The target is Noggin-2 from Danio rerio: QHHLRLRPLPSEGLPVPDLIENPDPEHDPREQDLSEKTLLKKLGSNFDANFMSIHLPAQLNASAPPELPRLPMPAELKKLDLTETPYGRRVKVGKKARRKFLQWLWMYTHCPVLYTWKDLGLRFWPRYIKEGNCFSERSCSFPEGMSCKPVKAVTKTFLRWYCQGFMRQKYCTWIQVQYPIISQCKCSC

The starting minibinder is: MRRRIVRYENPDLPDVELDEPLSDERAREMAAIFGVSEAEARAQSERIAEQLARLFGRARVVEE

Backbone model:
């Protein structure tokens, strides 16, 4: 099953729920269907607290600020000559301005994955999943023209409440589903 | 007007046009960092962009 895709594609959303996201008492799992011990056993070693949570994570609280990863600046940036212009004149660049510019340039040009927690709703277990997205609100190149694109994903398994059967004999159970979570972004076209 | 293009040694990578105009937002930020006008920041950025293409892309700058 995990080889259905040659390259995981990023998803703007997690495993596509039914388009009907409203509560449906006839089809929703009930309290007896939500035993934590039973579902943890059913999910087994696929449970990964780094990417999923049974309970509302603290980071879903609006007061928790996002963290930007601090990646080391490539040494090649230190080779830039910031004093040259196309008109043959040179501009004076102090050490503080050089440091600020190189930090500014690096923050623009690397492509971090931004992780946020998402509430999948009643028909998924664990209910909360960590979703990765490439930062794409601005160009990652200098000059502009490229954007951060996903290049790697990790596949995670969790449970989907799935009902089948015909009108008089509906049968619902938790099934395993897989979803790629973006793990690496790269500046590209 | 002539266009400057980064052409990579890896033929699977696309040509990237070196856009002469730095965006207004970036020009303002760069000008503030260096304490210069936006026009001076734009002029400075042309040489920086050429250097970046050579340092990171394993590429050359060509004019077309």
């Amino acid at each position: 099953q995990h080889h259905l895709r040659l390259r995981p594609l990023p998803s703007e959303g997690l495993p596509v729920p039914d388009l009907i996201e409203n509560p449906d008492p006839e089809h929703d799992p009930r309290e007896q269907d939500l035993s934590e011990k039973t579902l943890l056993k059913k999910l087994g070693s696929n449970f990964d607290a780094n990417f999923m949570s049974i309970h509302l994570p603290a980071q879903l609280n609006a007061s928790a600020p996002p963290e930007l990863p601090r990646l080391p600046m490539p040494a090649e940036l230190k080779k830039l000559d910031l004093t040259e212009t196309p008109y043959g004149r040179r501009v004076k660049v102090g050490k503080k301005a050089r440091r600020k510019f190189l930090q500014w340039l690096w923050m623009y040009t690397h492509c971090p994955v931004l992780y946020t927690w998402k509430d999948l709703g009643l028909r998924f277990w664990p209910r909360y999943i960590k979703e990765g997205n490439c930062f794409s609100e601005r160009s990652c190149s200098f000059p502009e023209g490229m954007s951060c694109k996903p290049v790697k994903a990790v596949t995670k398994t969790f449970l989907r409440w799935y009902c089948q059967g015909f009108m008089r004999q509906k049968y619902c159970t938790w099934i395993q589903v897989q979803y790629p979570i973006i793990s690496q972004c790269k500046c590209s076209c | 007007m002539r266009r400057r293009i980064v052409r990579y040694e890896n033929p699977d990578l696309p040509d990237v046009e070196l856009d002469e105009p730095l965006s207004d937002e970036r020009a303002r930020e760069m000008a503030a960092i260096f304490g210069v006008s936006e026009a001076e920041a734009r002029a400075q950025s042309e040489r920086i962009a050429e250097q970046l293409a050579r340092l990171f892309g394993r590429a050359r700058v060509v004019e077309e």

All structures and binding outcomes here are computed predictions, not measurements.

The first mutant combines D15R, R26E and I33A. Binder D15 has no steady contact, R26 forms a salt bridge with target E144, and I33 rests against target A97, K100, F101 and W104. Per the model, the trio probably impairs recognition severely, and the starting design remains the baseline. No reliable pose emerges. Repulsion from E144 and lost hydrophobic packing are both plausible causes.

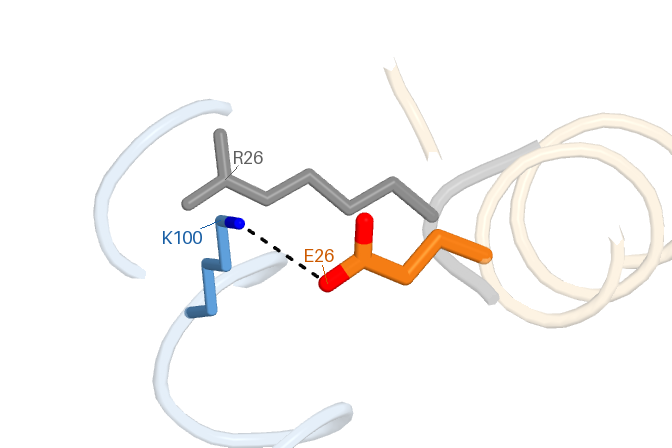
R26E near target K100, with the old binder overlaid on the new pose, the old side chain gray, the new one orange and the target blue. Dashes in these pictures mark polar contacts in a single prediction; only those that persist from model to model count as bonds in the text.

F34V shrinks a first-helix residue that packs against target L82, V93, A97 and F101. Predicted affinity stays about the same, and the substitution is not kept. Valine only grazes V93 and F101, suggesting that the ring is dispensable.

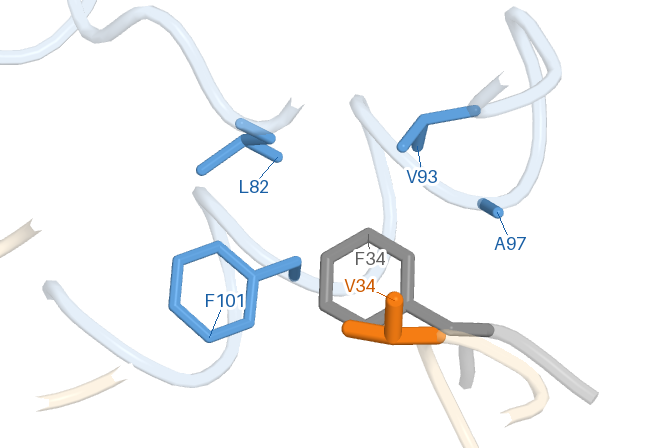
F34V beside target L82, V93, A97 and F101.

E46W and Q51H alter the second helix, where E46 brushes target P86, and Q51 touches target L80 and hydrogen-bonds to the D81 backbone. Here the pair sharply lowers predicted binding. The model cannot place the binder confidently. Tryptophan's bulk or the loss of glutamine's hydrogen bond could be responsible.

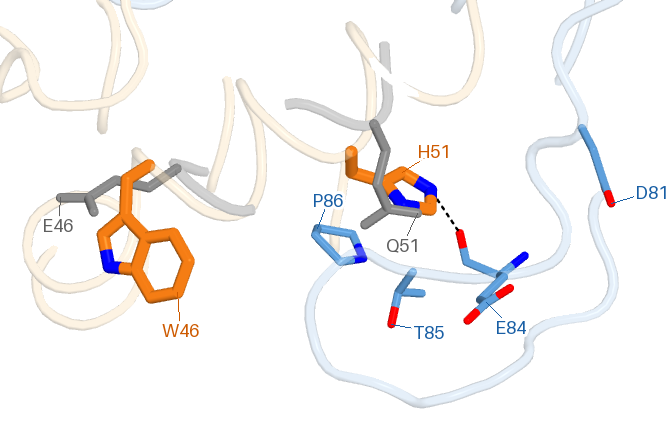
Q51H and E46W near target D81, E84, T85 and P86, with the old binder overlaid.

A49W enlarges a second-helix residue lying against target F142. Per the model, it probably leaves recognition intact, and the baseline stands. Tryptophan bonds to the F142 backbone and reaches target P143, but binder A43 and R47 lose target P86, perhaps cancelling the gain.

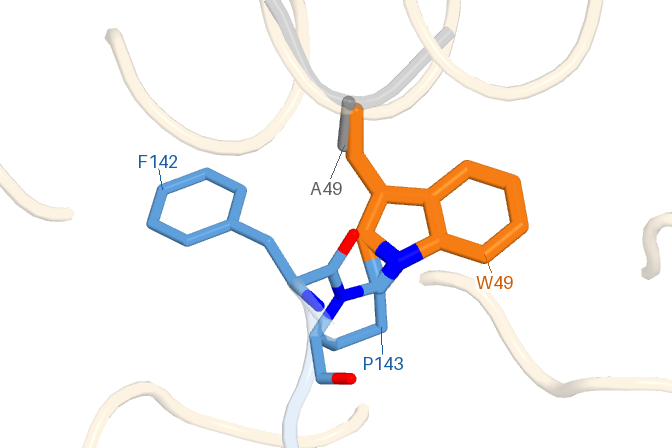
A49W beside target F142 and P143.

Next come D19F, R26I and F56V. Binder D19 has no stable partner, R26 pairs with target E144, and F56 covers target P74, E76 and L77. Predicted affinity falls steeply. With no dependable pose, the cause is uncertain, though isoleucine cannot supply arginine's polar bonds.

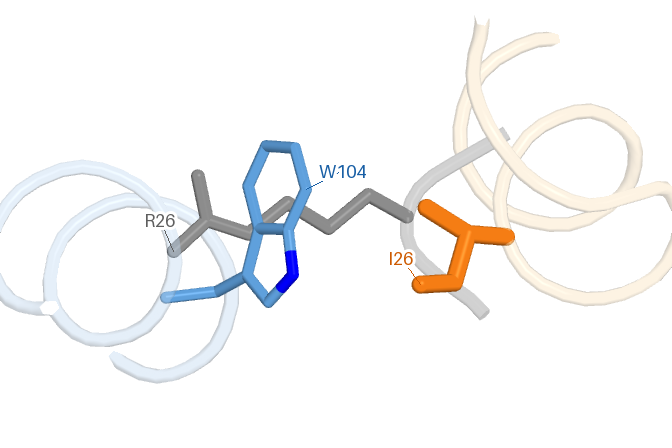
R26I near target W104, with the old binder overlaid.

R47H replaces a second-helix residue running along target E84, T85 and P86. Here the substitution keeps computed binding steady and is not adopted. Histidine still meets P86 and bonds to the E84 backbone, apparently an even trade.

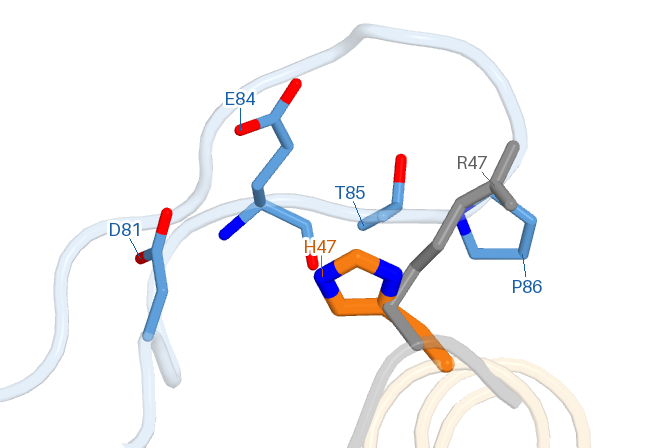
R47H beside target D81, E84, T85 and P86.

F34L, L55P and F56P change the ring facing target F101 and the loop residues covering the target's P74 to L80 stretch. Per the model, recognition probably holds, and the baseline is unchanged. Leucine retains target A97 and F101, while neither proline makes a lasting contact. That loop's packing may be expendable, or offset by new contacts such as binder D12 with target W106.

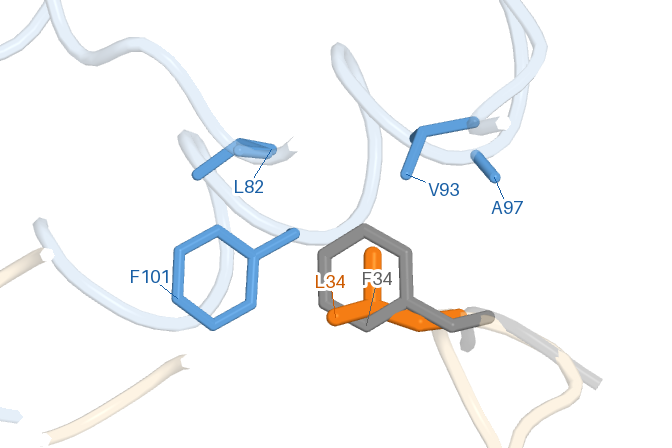
F34L beside target L82, V93, A97 and F101.

L18R puts a charge at a loop position with no steady target contact. Predicted affinity goes up, and this mutant becomes the baseline. Arginine hydrogen-bonds to target S141 and the backbones of P143 and E144, while binder V16 gains target C189. A long hydrogen-bond donor likely reaches polar groups that leucine cannot use.

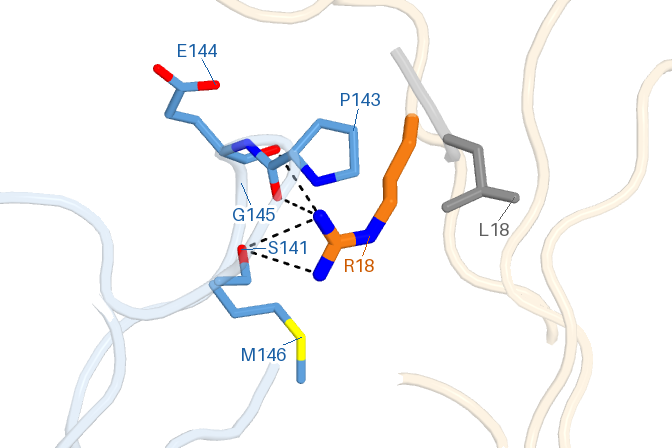
L18R near target S141, P143, E144, G145 and M146, with the old binder overlaid.

E9P, E17V and E64R replace loop glutamates that lack stable target partners. Here the set slightly raises predicted binding and is carried forward. Valine brushes target E144 and M146, while binder R18 loses its bond to target P143. These contacts explain little, though less negative charge near E144 may help.

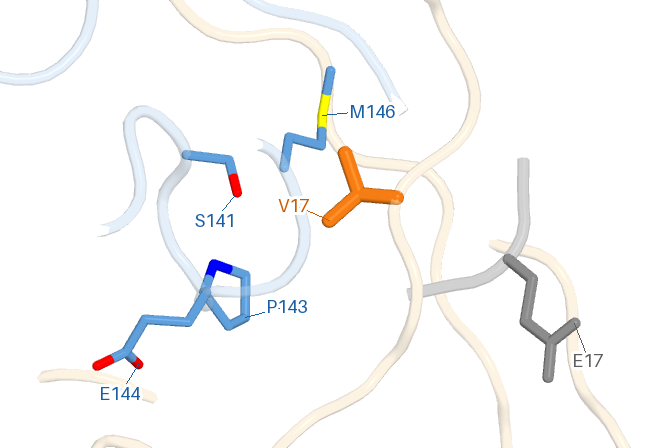
E17V near target S141, P143, E144 and M146, with the old binder overlaid.

R26Y replaces the first-helix arginine that packs against target W104 and Y108, bonds to the S139 and S141 backbones, and pairs with E144. Per the model, recognition is probably preserved, and the baseline keeps arginine. Tyrosine lies against target W104, F142 and E144, while binder I5 and R7 gain target M146. Added packing seems able to compensate for the lost polar bonds.

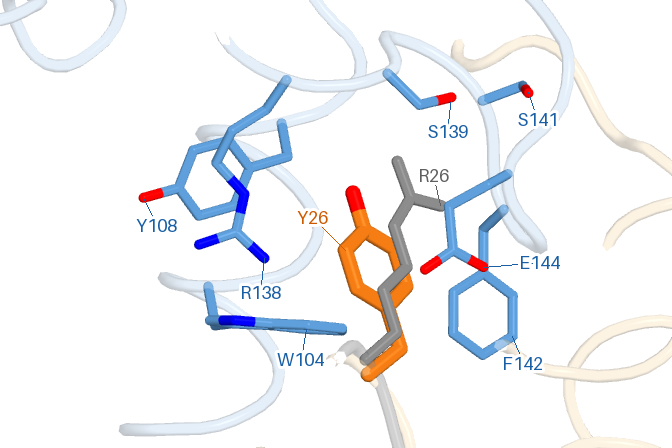
R26Y among target W104, Y108, S139, S141, F142 and E144.

I33F enlarges a first-helix residue nestled among target A97, K100, F101 and W104. Predicted affinity drops sharply. Phenylalanine loses A97, binder M30 leaves F101, and binder S23 loses a backbone bond to target E144. The ring is probably too bulky for the helix to seat as before.

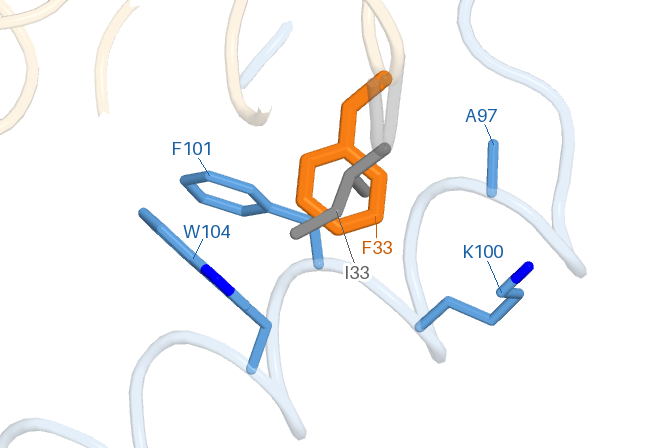
I33F beside target A97, K100, F101 and W104.

P14I, R26N and Q44I come together. Binder P14 touches target M146, R26 bonds to the target's S139 to E144 loop, and Q44 bonds to the backbone of target L82. Here the combination greatly lowers modelled binding. Binder I14 loses contact and I44 meets target V91. Asparagine bonds to target Y108 and E144 but lacks arginine's charge and reach, a possible cause that this mutant does not isolate.

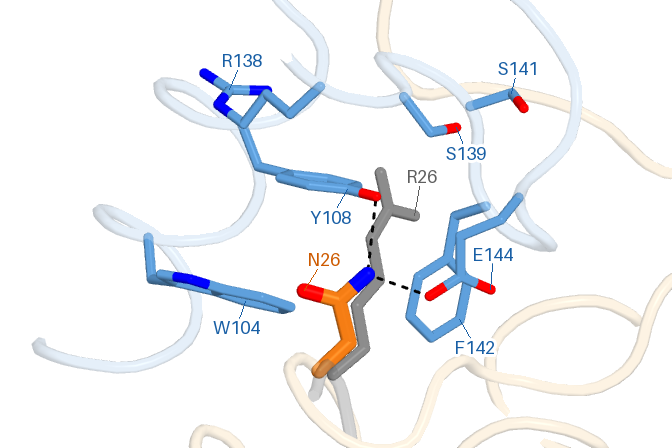
R26N among target W104, Y108, S139, S141 and E144.

L22R changes a loop leucine resting on target F142. Per the model, it probably impairs recognition badly. No convincing pose is found, perhaps because this spot beside F142 needs a nonpolar partner.

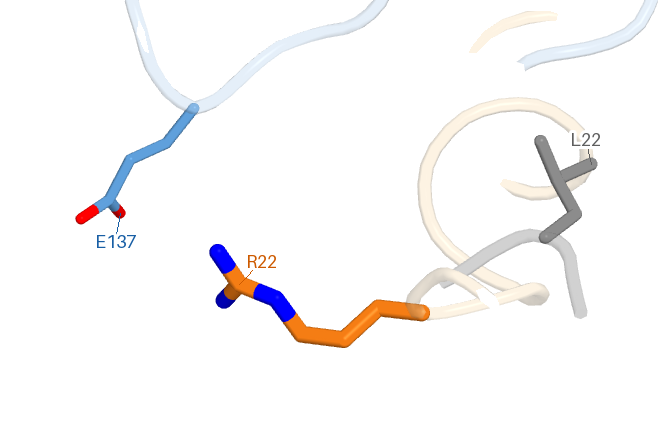
L22R near target E137, with the old binder overlaid.

Another mutant carries N10P, R26E and Q51I. Binder N10 has no lasting contact, R26 pairs with target E144, and Q51 bonds to the backbone of target D81. Predicted affinity goes far down. The pose is unresolved, and charge reversal facing E144 is again a suspect, alongside the removal of glutamine's amide.

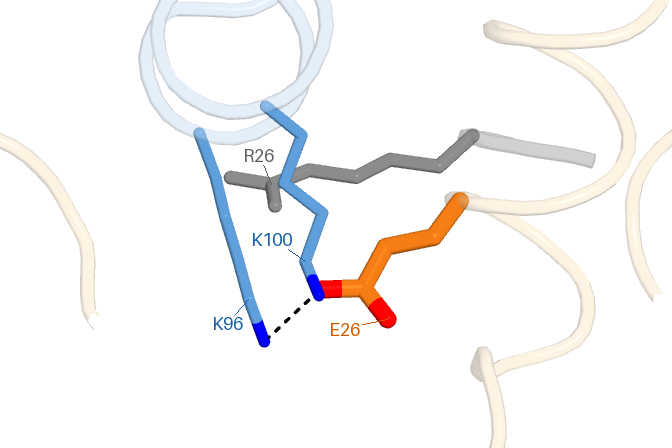
R26E near target K96 and K100, with the old binder overlaid.

Y8H and E20A alter loop residues that skim target F142 and P143, respectively. Here the pair keeps predicted binding level and is set aside. The binder shifts, with histidine grazing target K186 and alanine grazing target P143 and E144. Neither original side chain appears essential.

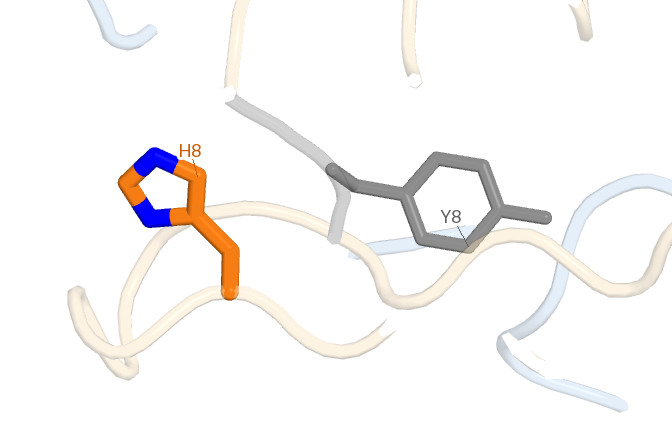
Y8H, with the old binder overlaid on the new pose.

R26D and Q51I replace the arginine paired with target E144 and the glutamine bonded to target D81. Per the model, recognition probably suffers greatly. No trustworthy pose results. Aspartate may repel E144, but Q51I could share the blame.

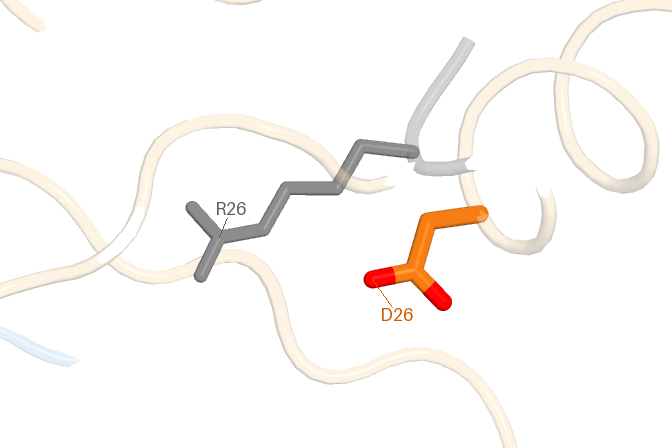
R26D, with the old binder overlaid on the new pose.

M30Y and F56K change a first-helix methionine touching target F101, W104 and F142, and the loop ring over target P74, E76 and L77. Predicted affinity is about unchanged, so the baseline stays. Tyrosine retains F101 and W104, while lysine finds no steady partner. Binder L13 takes up E76 and L77, possibly compensating.

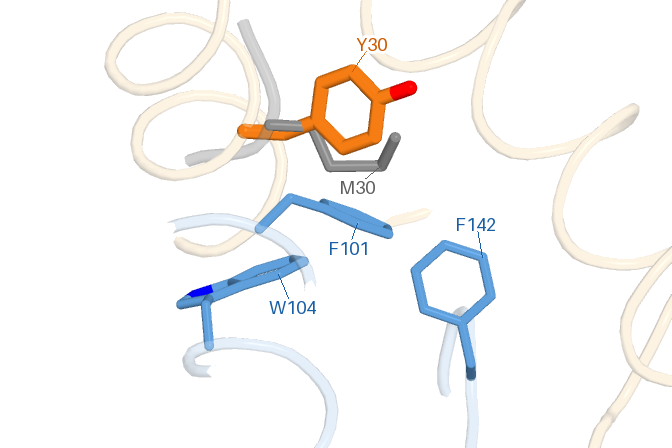
M30Y beside target F101, W104 and F142.

Q44R and F56P replace the second-helix glutamine bonded to target L82 and that same loop ring. Here the pair raises predicted binding and joins the baseline. The pose shifts: arginine packs against target V91, proline makes no stable contact, and binder E40 and R26 gain hydrogen bonds to target Y87 and the P143 backbone, respectively. This reseating may explain the gain, but neither substitution can be credited alone.

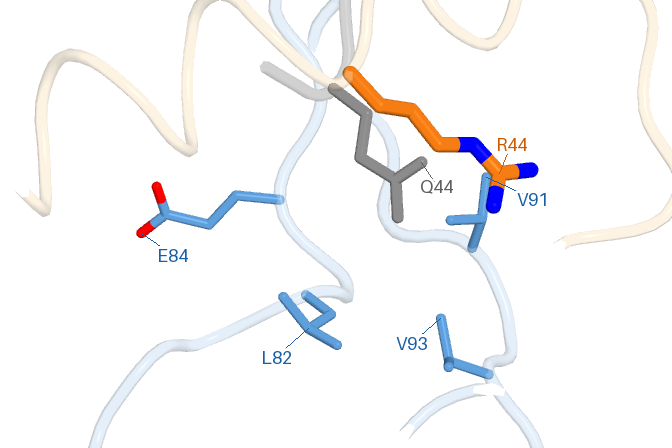
Q44R beside target L82, E84, V91 and V93.

The best design carries E9P, E17V, L18R, Q44R, F56P and E64R. It is predicted to bind far better than the start, with moderate confidence in its interface: MRRRIVRYPNPDLPDVVRDEPLSDERAREMAAIFGVSEAEARARSERIAEQLARLPGRARVVER

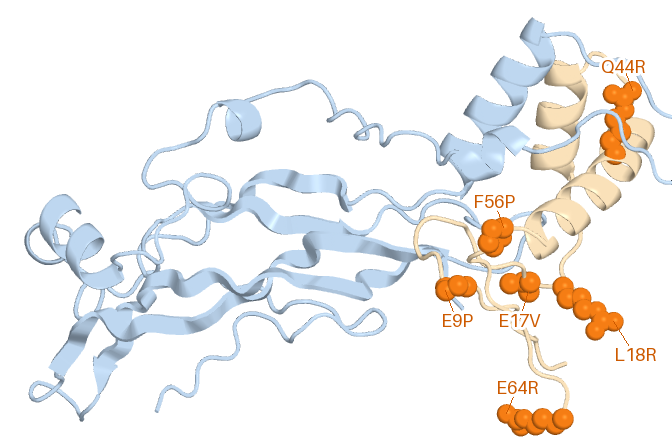
The final complex, with the target pale blue, the binder pale orange and side chains that differ from the start as orange spheres.

The predictions favor a binder that covers the target's hydrophobic L82, F101, W104 and F142 with nonpolar side chains, here binder L22, M30, I33, F34, I48 and L52. Keep leucine at binder position 22 and isoleucine at 33, where arginine and phenylalanine, respectively, are each very costly alone. Positions 30, 34, 47 and 49 are more forgiving, position 56 needs no ring, and 48 and 52 are untested.

Facing the target's S139 to E144 loop, the predictions favor long hydrogen-bond donors. Arginine suits binder position 26, although tyrosine can stand in. Arginine at 18 helps when introduced, though its contacts do not persist in the final pose. On the second helix, the favored design has R44 against target V91, introduced together with binder P56, and Q51 bonded to the backbone of target D81. Avoid acidic or smaller residues at 26 and be wary of replacing Q51, bearing in mind that both cautions rest on mutants with more than one substitution.